Nanobody design against an MntA family antitoxin

The target is a type VII toxin-antitoxin system MntA family adenylyltransferase antitoxin from an unclassified Pseudoalteromonas.

Target sequence: MIEKEKIIVQCLREKIPTLTLVYLFGSRADGSNTTKSDYDVAILTSQPLDNYQRFTIAQELAIRLDCDVDLVDLRQASTVLKMQVASTGRLLFGEKIEDDTFSAAAYSMYAHLQEQRRDVVDAYIQGVKDE

Starting nanobody, numbered sequentially: QVKLEESGGGSVQAGGSLRLSCAASGHTLSNSIMGWFRQVPGKEREGVARIRTRDGNTWYADSVRDRFTISQDNAKNTVYLQMNSLKLEDTAIYYCTLFVGPKSRGQEGGFVWGQGTQVTVSS

The two are predicted to dock like this:
């Protein structure tokens, strides 16, 4: 784990006692980043996290990293974003069971979303043809 | 176009074993999640097992934990589900799934269902 990633984990653990997972995602996770790229960081907590507190922590990380930081609260993230984090994200902190549970839930919710979308599109097309 | 081809289903007596295979075409498995869902007629599809191809991380539903093993062969773009100690309640249509992660933040990835393969466990 590189030095900047250690800083992220340390800061988050100090500020968030209920922290259960930290993922790095986006260009920094897949290696397509530049030195100017944002840090896309996703977190899960066992208790709800106040949005003002999350904003304040993101600003502190940005100062420590000398780089823009986007701090995503997975409790509030869309199904699409959860699935992106679960599939392409790199786990920086958390127990295997917590990662497994989050990733499985994201995958299940995403699969059901895709199934529902197919049914809605098919119903719409059929309704148009009945004209 | 990404397509999934399942094989290995069939009938087996309780306590027996089966191995399902799912080959992906049109995509390399370097940044994907592959897995298996199953469906009993009249019920919702449920997750059985999945593997994250980047790091080999696996997950299993509680009902199959320690009996089923998911594994990958990236050279063949294939995942396997080894099903041991099969029970009557494992009878279902098993669907292979593939999710390919998006490159852009917040965008949708690719998601594909296989056509399904029947597994029937008898006493």
């Amino acid at each position: 784990m590189i030095e900047k990633e250690k800083i992220i984990v340390q800061c988050l653990r100090e500020k968030i006692p209920t922290l259960t997972l930290v993922y790095l995602f986006g260009s920094r996770a897949d290696g397509s980043n530049t030195t100017k790229s944002d840090y896309d960081v996703a977190i899960l907590t066992s208790q709800p996290l106040d949005n003002y507190q999350r904003f304040t922590i993101a600003q502190e990380l940005a100062i420590r990293l000398d780089c823009d930081v986007d701090l995503v609260d997975l409790r509030q993230a869309s199904t699409v974003l959860k699935m992106q984090v679960a599939s392409t994200g790199r786990l920086l902190f958390g127990e295997k069971i917590e990662d497994d549970t989050f990733s499985a839930a994201a995958y299940s919710m995403y699969a059901h979303l895709q199934e529902q979308r197919r049914d809605v599109v098919d119903a719409y097309i059929q309704g148009v043809k009945d004209e | 176009q990404v397509k999934l081809e399942e094989s290995g289903g069939g009938s087996v007596q309780a306590g027996g074993s089966l191995r399902l295979s799912c080959a992906a075409s049109g995509h390399t498995l370097s940044n994907s999640i592959m897995g298996w869902f199953r469906q009993v007629p009249g019920k919702e599809r449920e997750g059985v097992a999945r593997i994250r191809t980047r790091d080999g991380n696996t997950w299993y539903a509680d009902s199959v934990r320690d009996r089923f093993t998911i594994s990958q062969d990236n050279a063949k773009n294939t995942v396997y589900l080894q099903m041991n100690s099969l029970k009557l309640e494992d009878t279902a249509i098993y669907y292979c799934t593939l999710f390919v992660g998006p490159k852009s933040r917040g965008q949708e990835g690719g998601f594909v269902w296989g056509q399904g393969t029947q597994v029937t466990v008898s006493s």

Every structure and binding outcome here comes from computation, not experiment.

1. The CDR3 replacements S104N, R105K and F111Y give a predicted loss against the starting baseline. Originally, binder S104 hydrogen-bonds through its backbone to target Q84, binder R105 forms a salt bridge with target D70, and binder F111 rests against target Y110, A111 and Q114. The mutant cannot be placed reliably, so the cause is unresolved.

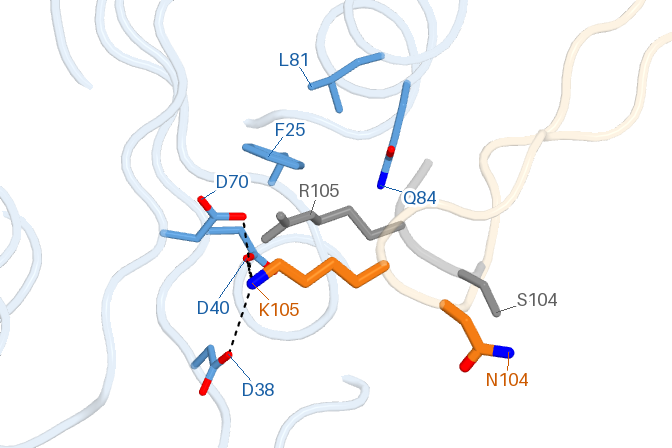
R105K and S104N near target F25, D70 and Q84, with old side chains gray, new ones orange and target residues blue. Only one of the repeated predictions is pictured each time, with dashes for its possible hydrogen bonds; the text goes by what most predictions agree on, which may be fewer bonds.

2. R54N in CDR2, with P102Y and R105K in CDR3, gives a large predicted gain and becomes the baseline. Binder N54 hydrogen-bonds to the target backbone at S87 instead of T88 and G89. Binder Y102 lies against target Q84, as the proline did, perhaps offering it a broader surface. Binder K105 makes no lasting contact, which suggests that the salt bridge to target D70 is dispensable.

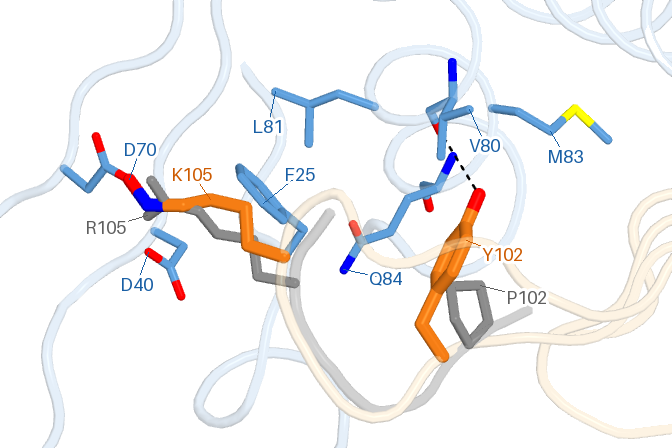
R105K and P102Y with target F25, D70 and Q84.

3. I33M in CDR1, with G109P and G110Y in CDR3, is expected to enhance affinity, and all three carry forward. Binder M33 covers the same target residues as isoleucine: M83, A86, S87 and Y107. Binder P109 adds nonpolar contact with target V80 and may stiffen the loop, while binder Y110 finds no stable partner. Their contributions cannot be separated.

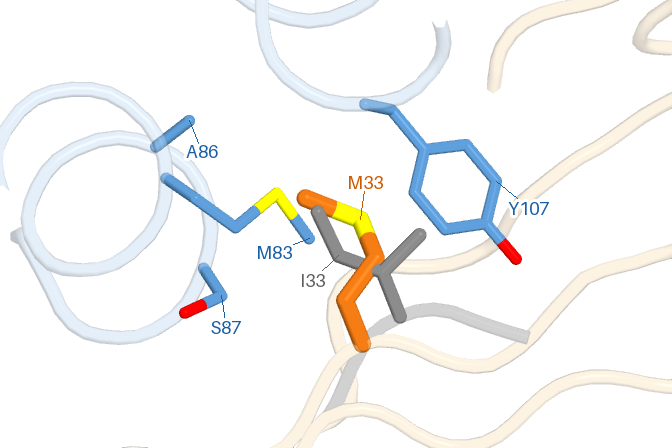
I33M among target M83, A86, S87 and Y107.

4. With M33L in CDR1 and F99M and Y102L in CDR3, the mutant is a far poorer predicted binder. In the baseline, binder M33 and F99 share the target's helical surface at M83 and S87. Hydrophobicity without the same shape may be insufficient there, but no dependable model of the complex is available to confirm this.

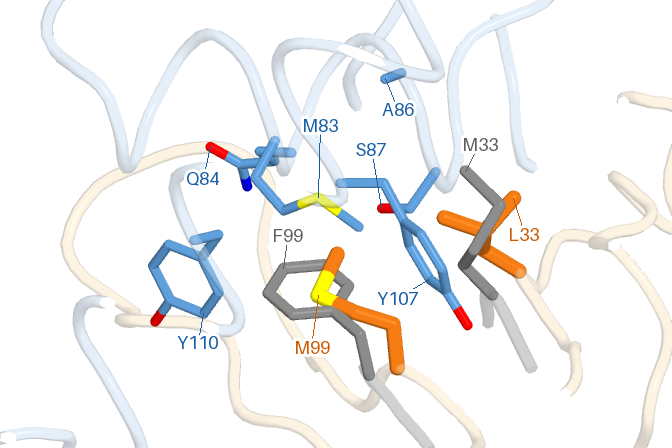
M33L and F99M near target M83, S87, Y107 and Y110.

5. G35E in CDR1, with T97D and Y102L in CDR3, is computed to be strongly unfavorable. Both new acids hydrogen-bond to target Y107, but binder F37 loses contact with target Y107 and A111. Binder L102 keeps only the backbone bond to target Q84. Crowding two carboxylates around one tyrosine plausibly disrupts the nonpolar contacts nearby.

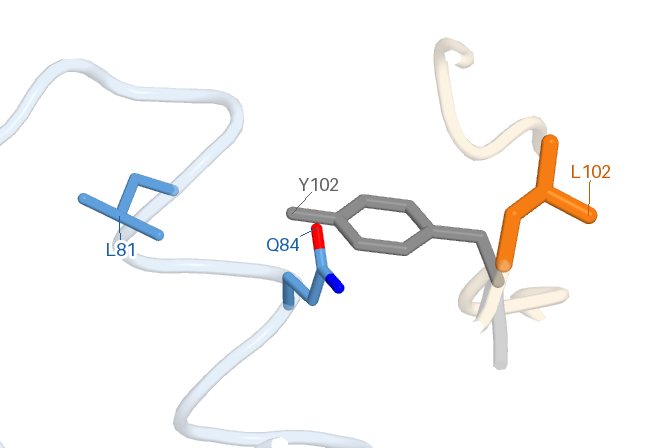
Y102L beside target L81 and Q84.

6. For R52N in CDR2 with Y102P and K103Y in CDR3, the predicted effect is strongly negative. The baseline's R52 forms a salt bridge with target D99 and hydrogen-bonds to target S103 and the A86 backbone. Asparagine lacks that charge and reach, and proline cannot donate a backbone hydrogen bond. These explanations are tentative because the mutant's placement is uncertain.

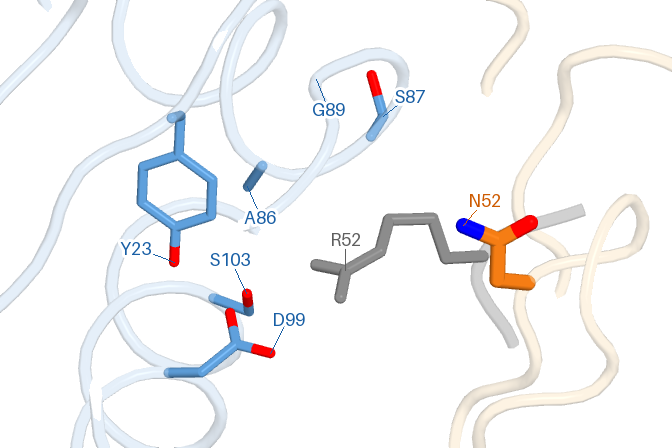
R52N with target A86, S87, D99 and S103.

7. N31R in CDR1, with F99I and F111G in CDR3, produces a large predicted loss. Beforehand, binder N31 touches target T88 and both phenylalanines meet target Y110. Removing both rings probably strips away useful nonpolar surface, although no reliable binding arrangement emerges.

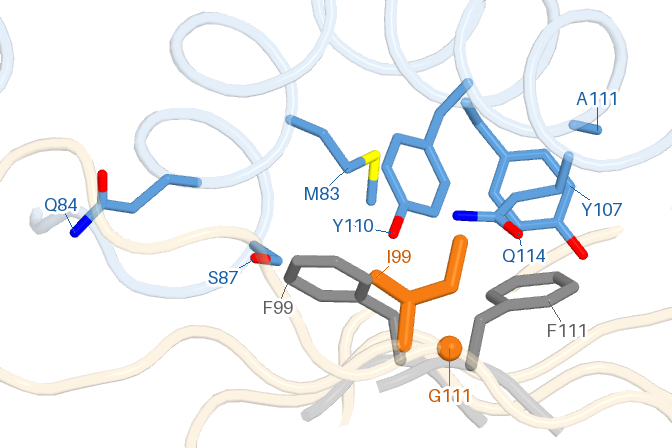
F99I and F111G near target M83, Y107, Y110 and A111.

8. M33I in CDR1, with Y102P and F111M in CDR3, is expected to reduce affinity sharply. Binder I33 and M111 retain their predecessors' partners. Binder P102 still touches target Q84 but loses the backbone hydrogen bond, and the bond from binder G35 to target Y107 also disappears. These missing bonds may contribute to the loss.

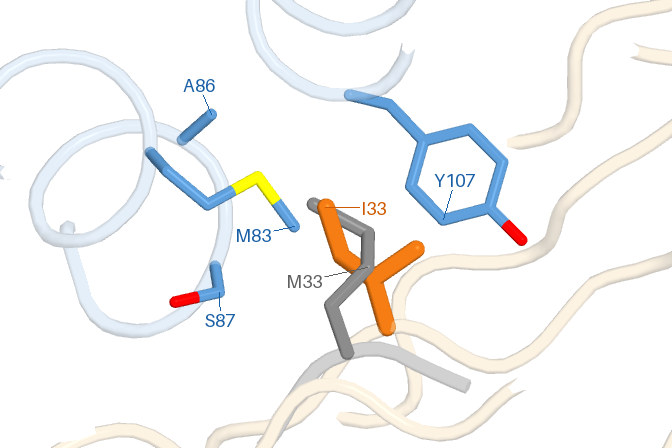
M33I among target M83, A86, S87 and Y107.

9. Combining S32A, R52P and Y102R, one in each CDR, makes a much poorer predicted binder. Binder position 32 stays peripheral, and binder R102 keeps only the backbone bond to target Q84. Binder P52 merely grazes target S87, giving up the arginine's polar links to target A86, D99 and S103, which is a likely cost.

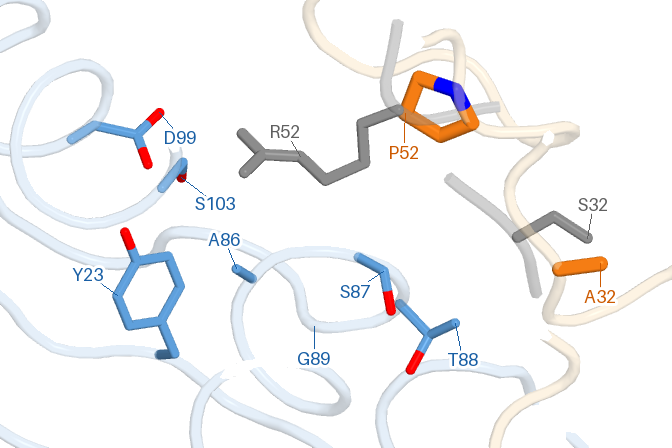
R52P and S32A near target A86, S87, T88, D99 and S103.

10. R50I and R52V in CDR2, with F99V in CDR3, are computed to be highly unfavorable. The nanobody shifts on the target, and the salt bridge to target D99 is gone. Binder V99 reaches only target Y107, while binder M33 loses target M83 and S87. The shorter, branched side chains seem unable to support the earlier fit.

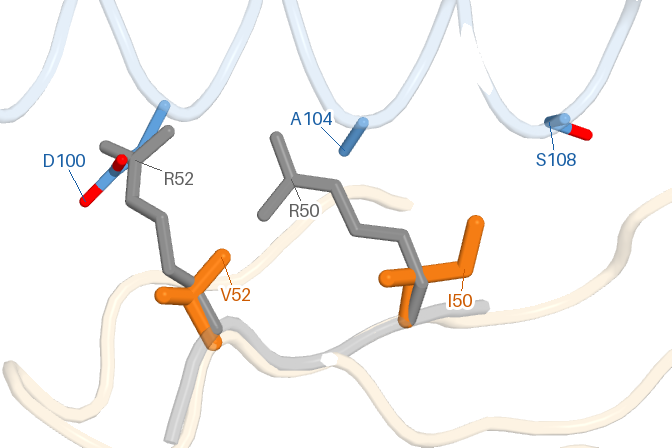
R52V and R50I near target D100, A104 and S108, with the old binder superimposed on the new pose.

11. N54R in CDR2, with Y102A and F111M in CDR3, leaves predicted affinity about unchanged, and the baseline stays. Binder R54 bonds to the target backbone at A29 and T88, but repulsion from target R90 may offset this. Binder M111 trades target Q114 for Y107. Binder A102 keeps the backbone bond to target Q84, suggesting that a ring is not essential at this position.

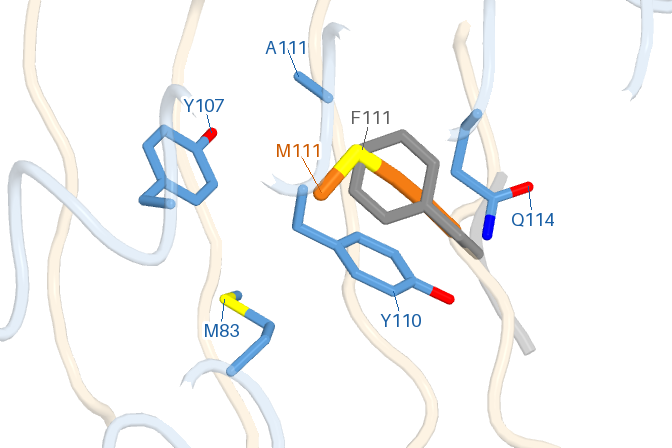
F111M with target M83, Y107, Y110, A111 and Q114.

12. For G35A, R50L and F111M, one in each CDR, the predicted effect is positive, and this mutant becomes the baseline. Binder A35 replaces a backbone bond to target Y107 with nonpolar contact, and binder M111 also reaches that tyrosine. Binder L50 meets target A104 instead of Y107, while binder N57 gains hydrogen bonds to target K96 and D99. A closer hydrophobic fit along the helix is plausible, though no replacement is tested alone.

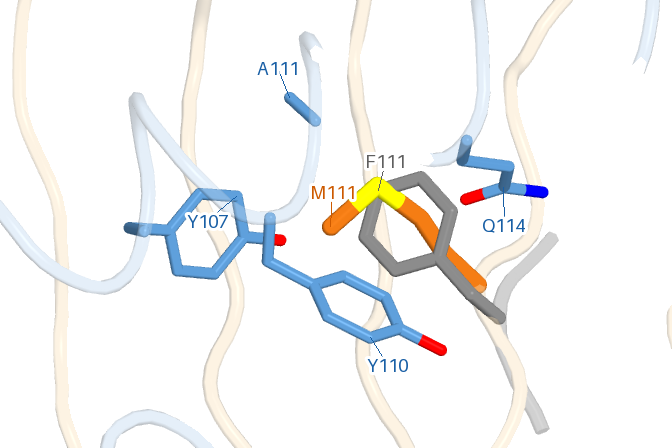
F111M beside target Y107, Y110, A111 and Q114.

13. R52N in CDR2, with F99P and Y102F in CDR3, brings a large predicted loss. The mutant gives up both the arginine that pairs with target D99 and the ring that spans target M83, Q84, S87, Y107 and Y110. Either could matter, but the modelled complex is too uncertain to show new contacts.

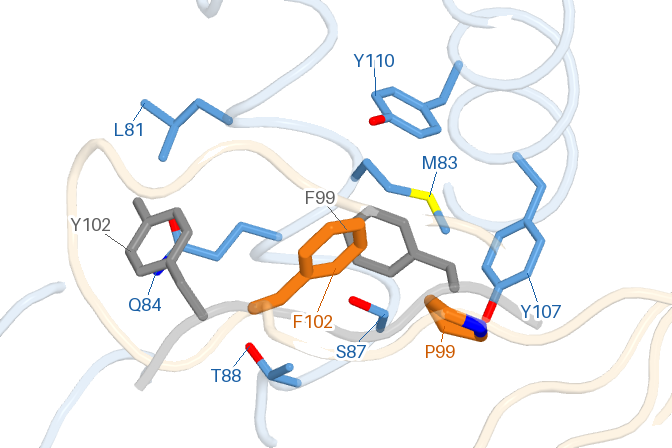
F99P and Y102F near target M83, Q84, S87, Y107 and Y110.

14. L50R and N54R in CDR2, with Y102P in CDR3, are expected to reduce affinity greatly. Binder R50 only skims the target, and binder N57 loses its bonds to target K96 and D99. Binder R54 again approaches the like-charged target R90, and proline again removes the backbone bond to target Q84. These costs may add up.

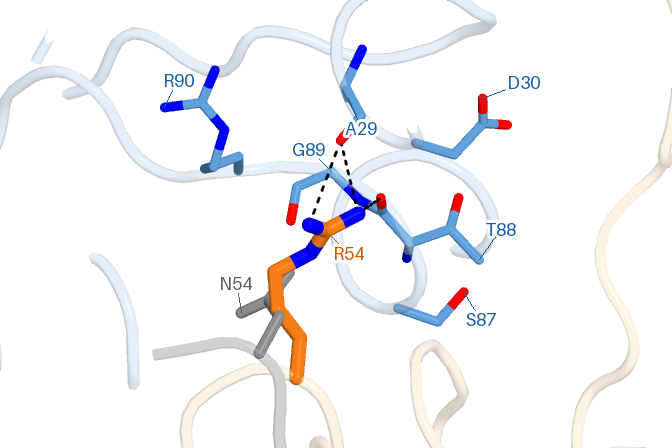
N54R near target A29, T88 and R90.

15. L50R in CDR2, with G101P and Y102A in CDR3, yields a poorer predicted binder. Binder R50 forms a salt bridge with target D100, and binder P101 leans against target T88. However, binder N57 loses target K96 and D99, and binder T97 loses its backbone bond to target Y107. The new contacts apparently do not compensate.

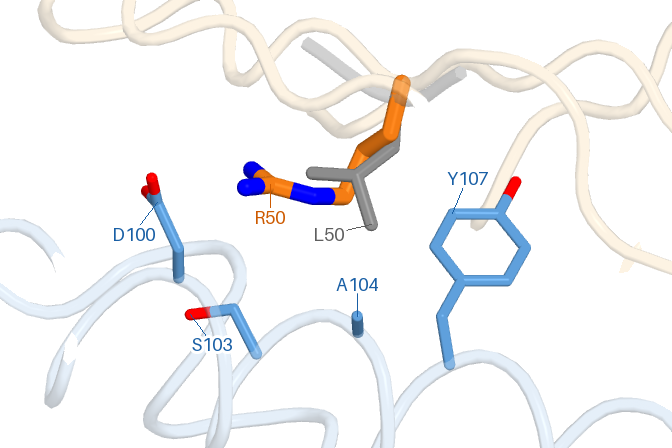
L50R with target D100, S103, A104 and Y107.

The best design is mutant 12, which also carries the replacements from mutants 2 and 3. It is a far better predicted binder than the start, and its interface is modelled with confidence.

Final sequence: QVKLEESGGGSVQAGGSLRLSCAASGHTLSNSMMAWFRQVPGKEREGVALIRTNDGNTWYADSVRDRFTISQDNAKNTVYLQMNSLKLEDTAIYYCTLFVGYKSKGQEPYMVWGQGTQVTVSS

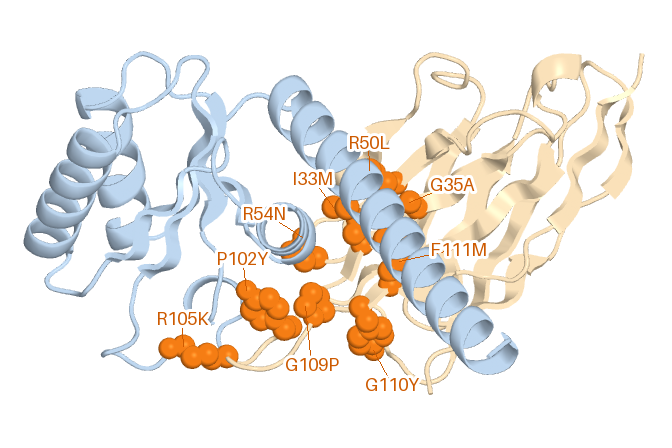
The final complex, with the target pale blue, the binder pale orange and side chains that differ from the start as orange spheres.

The predictions favor a largely nonpolar binder surface over the target's helices, centered on target Y107. Binder M33, A35, F37, T97, F99 and M111 surround that tyrosine, with a small side chain at 35 and an aromatic ring at 99. Binder L50, P109 and W113 extend the coverage to target A104, V80 and A111, respectively. For polar contacts, the models favor a long, positive arginine at binder 52 facing target D99, hydrogen bonds from binder N57, and a residue at binder 102, such as tyrosine, that preserves the backbone bond to target Q84.

The predictions disfavor replacing binder R52 or F99, placing acids at both 35 and 97, and restoring proline at 102 or arginine at 50. Because every mutant combines replacements, these preferences for individual positions remain inferences.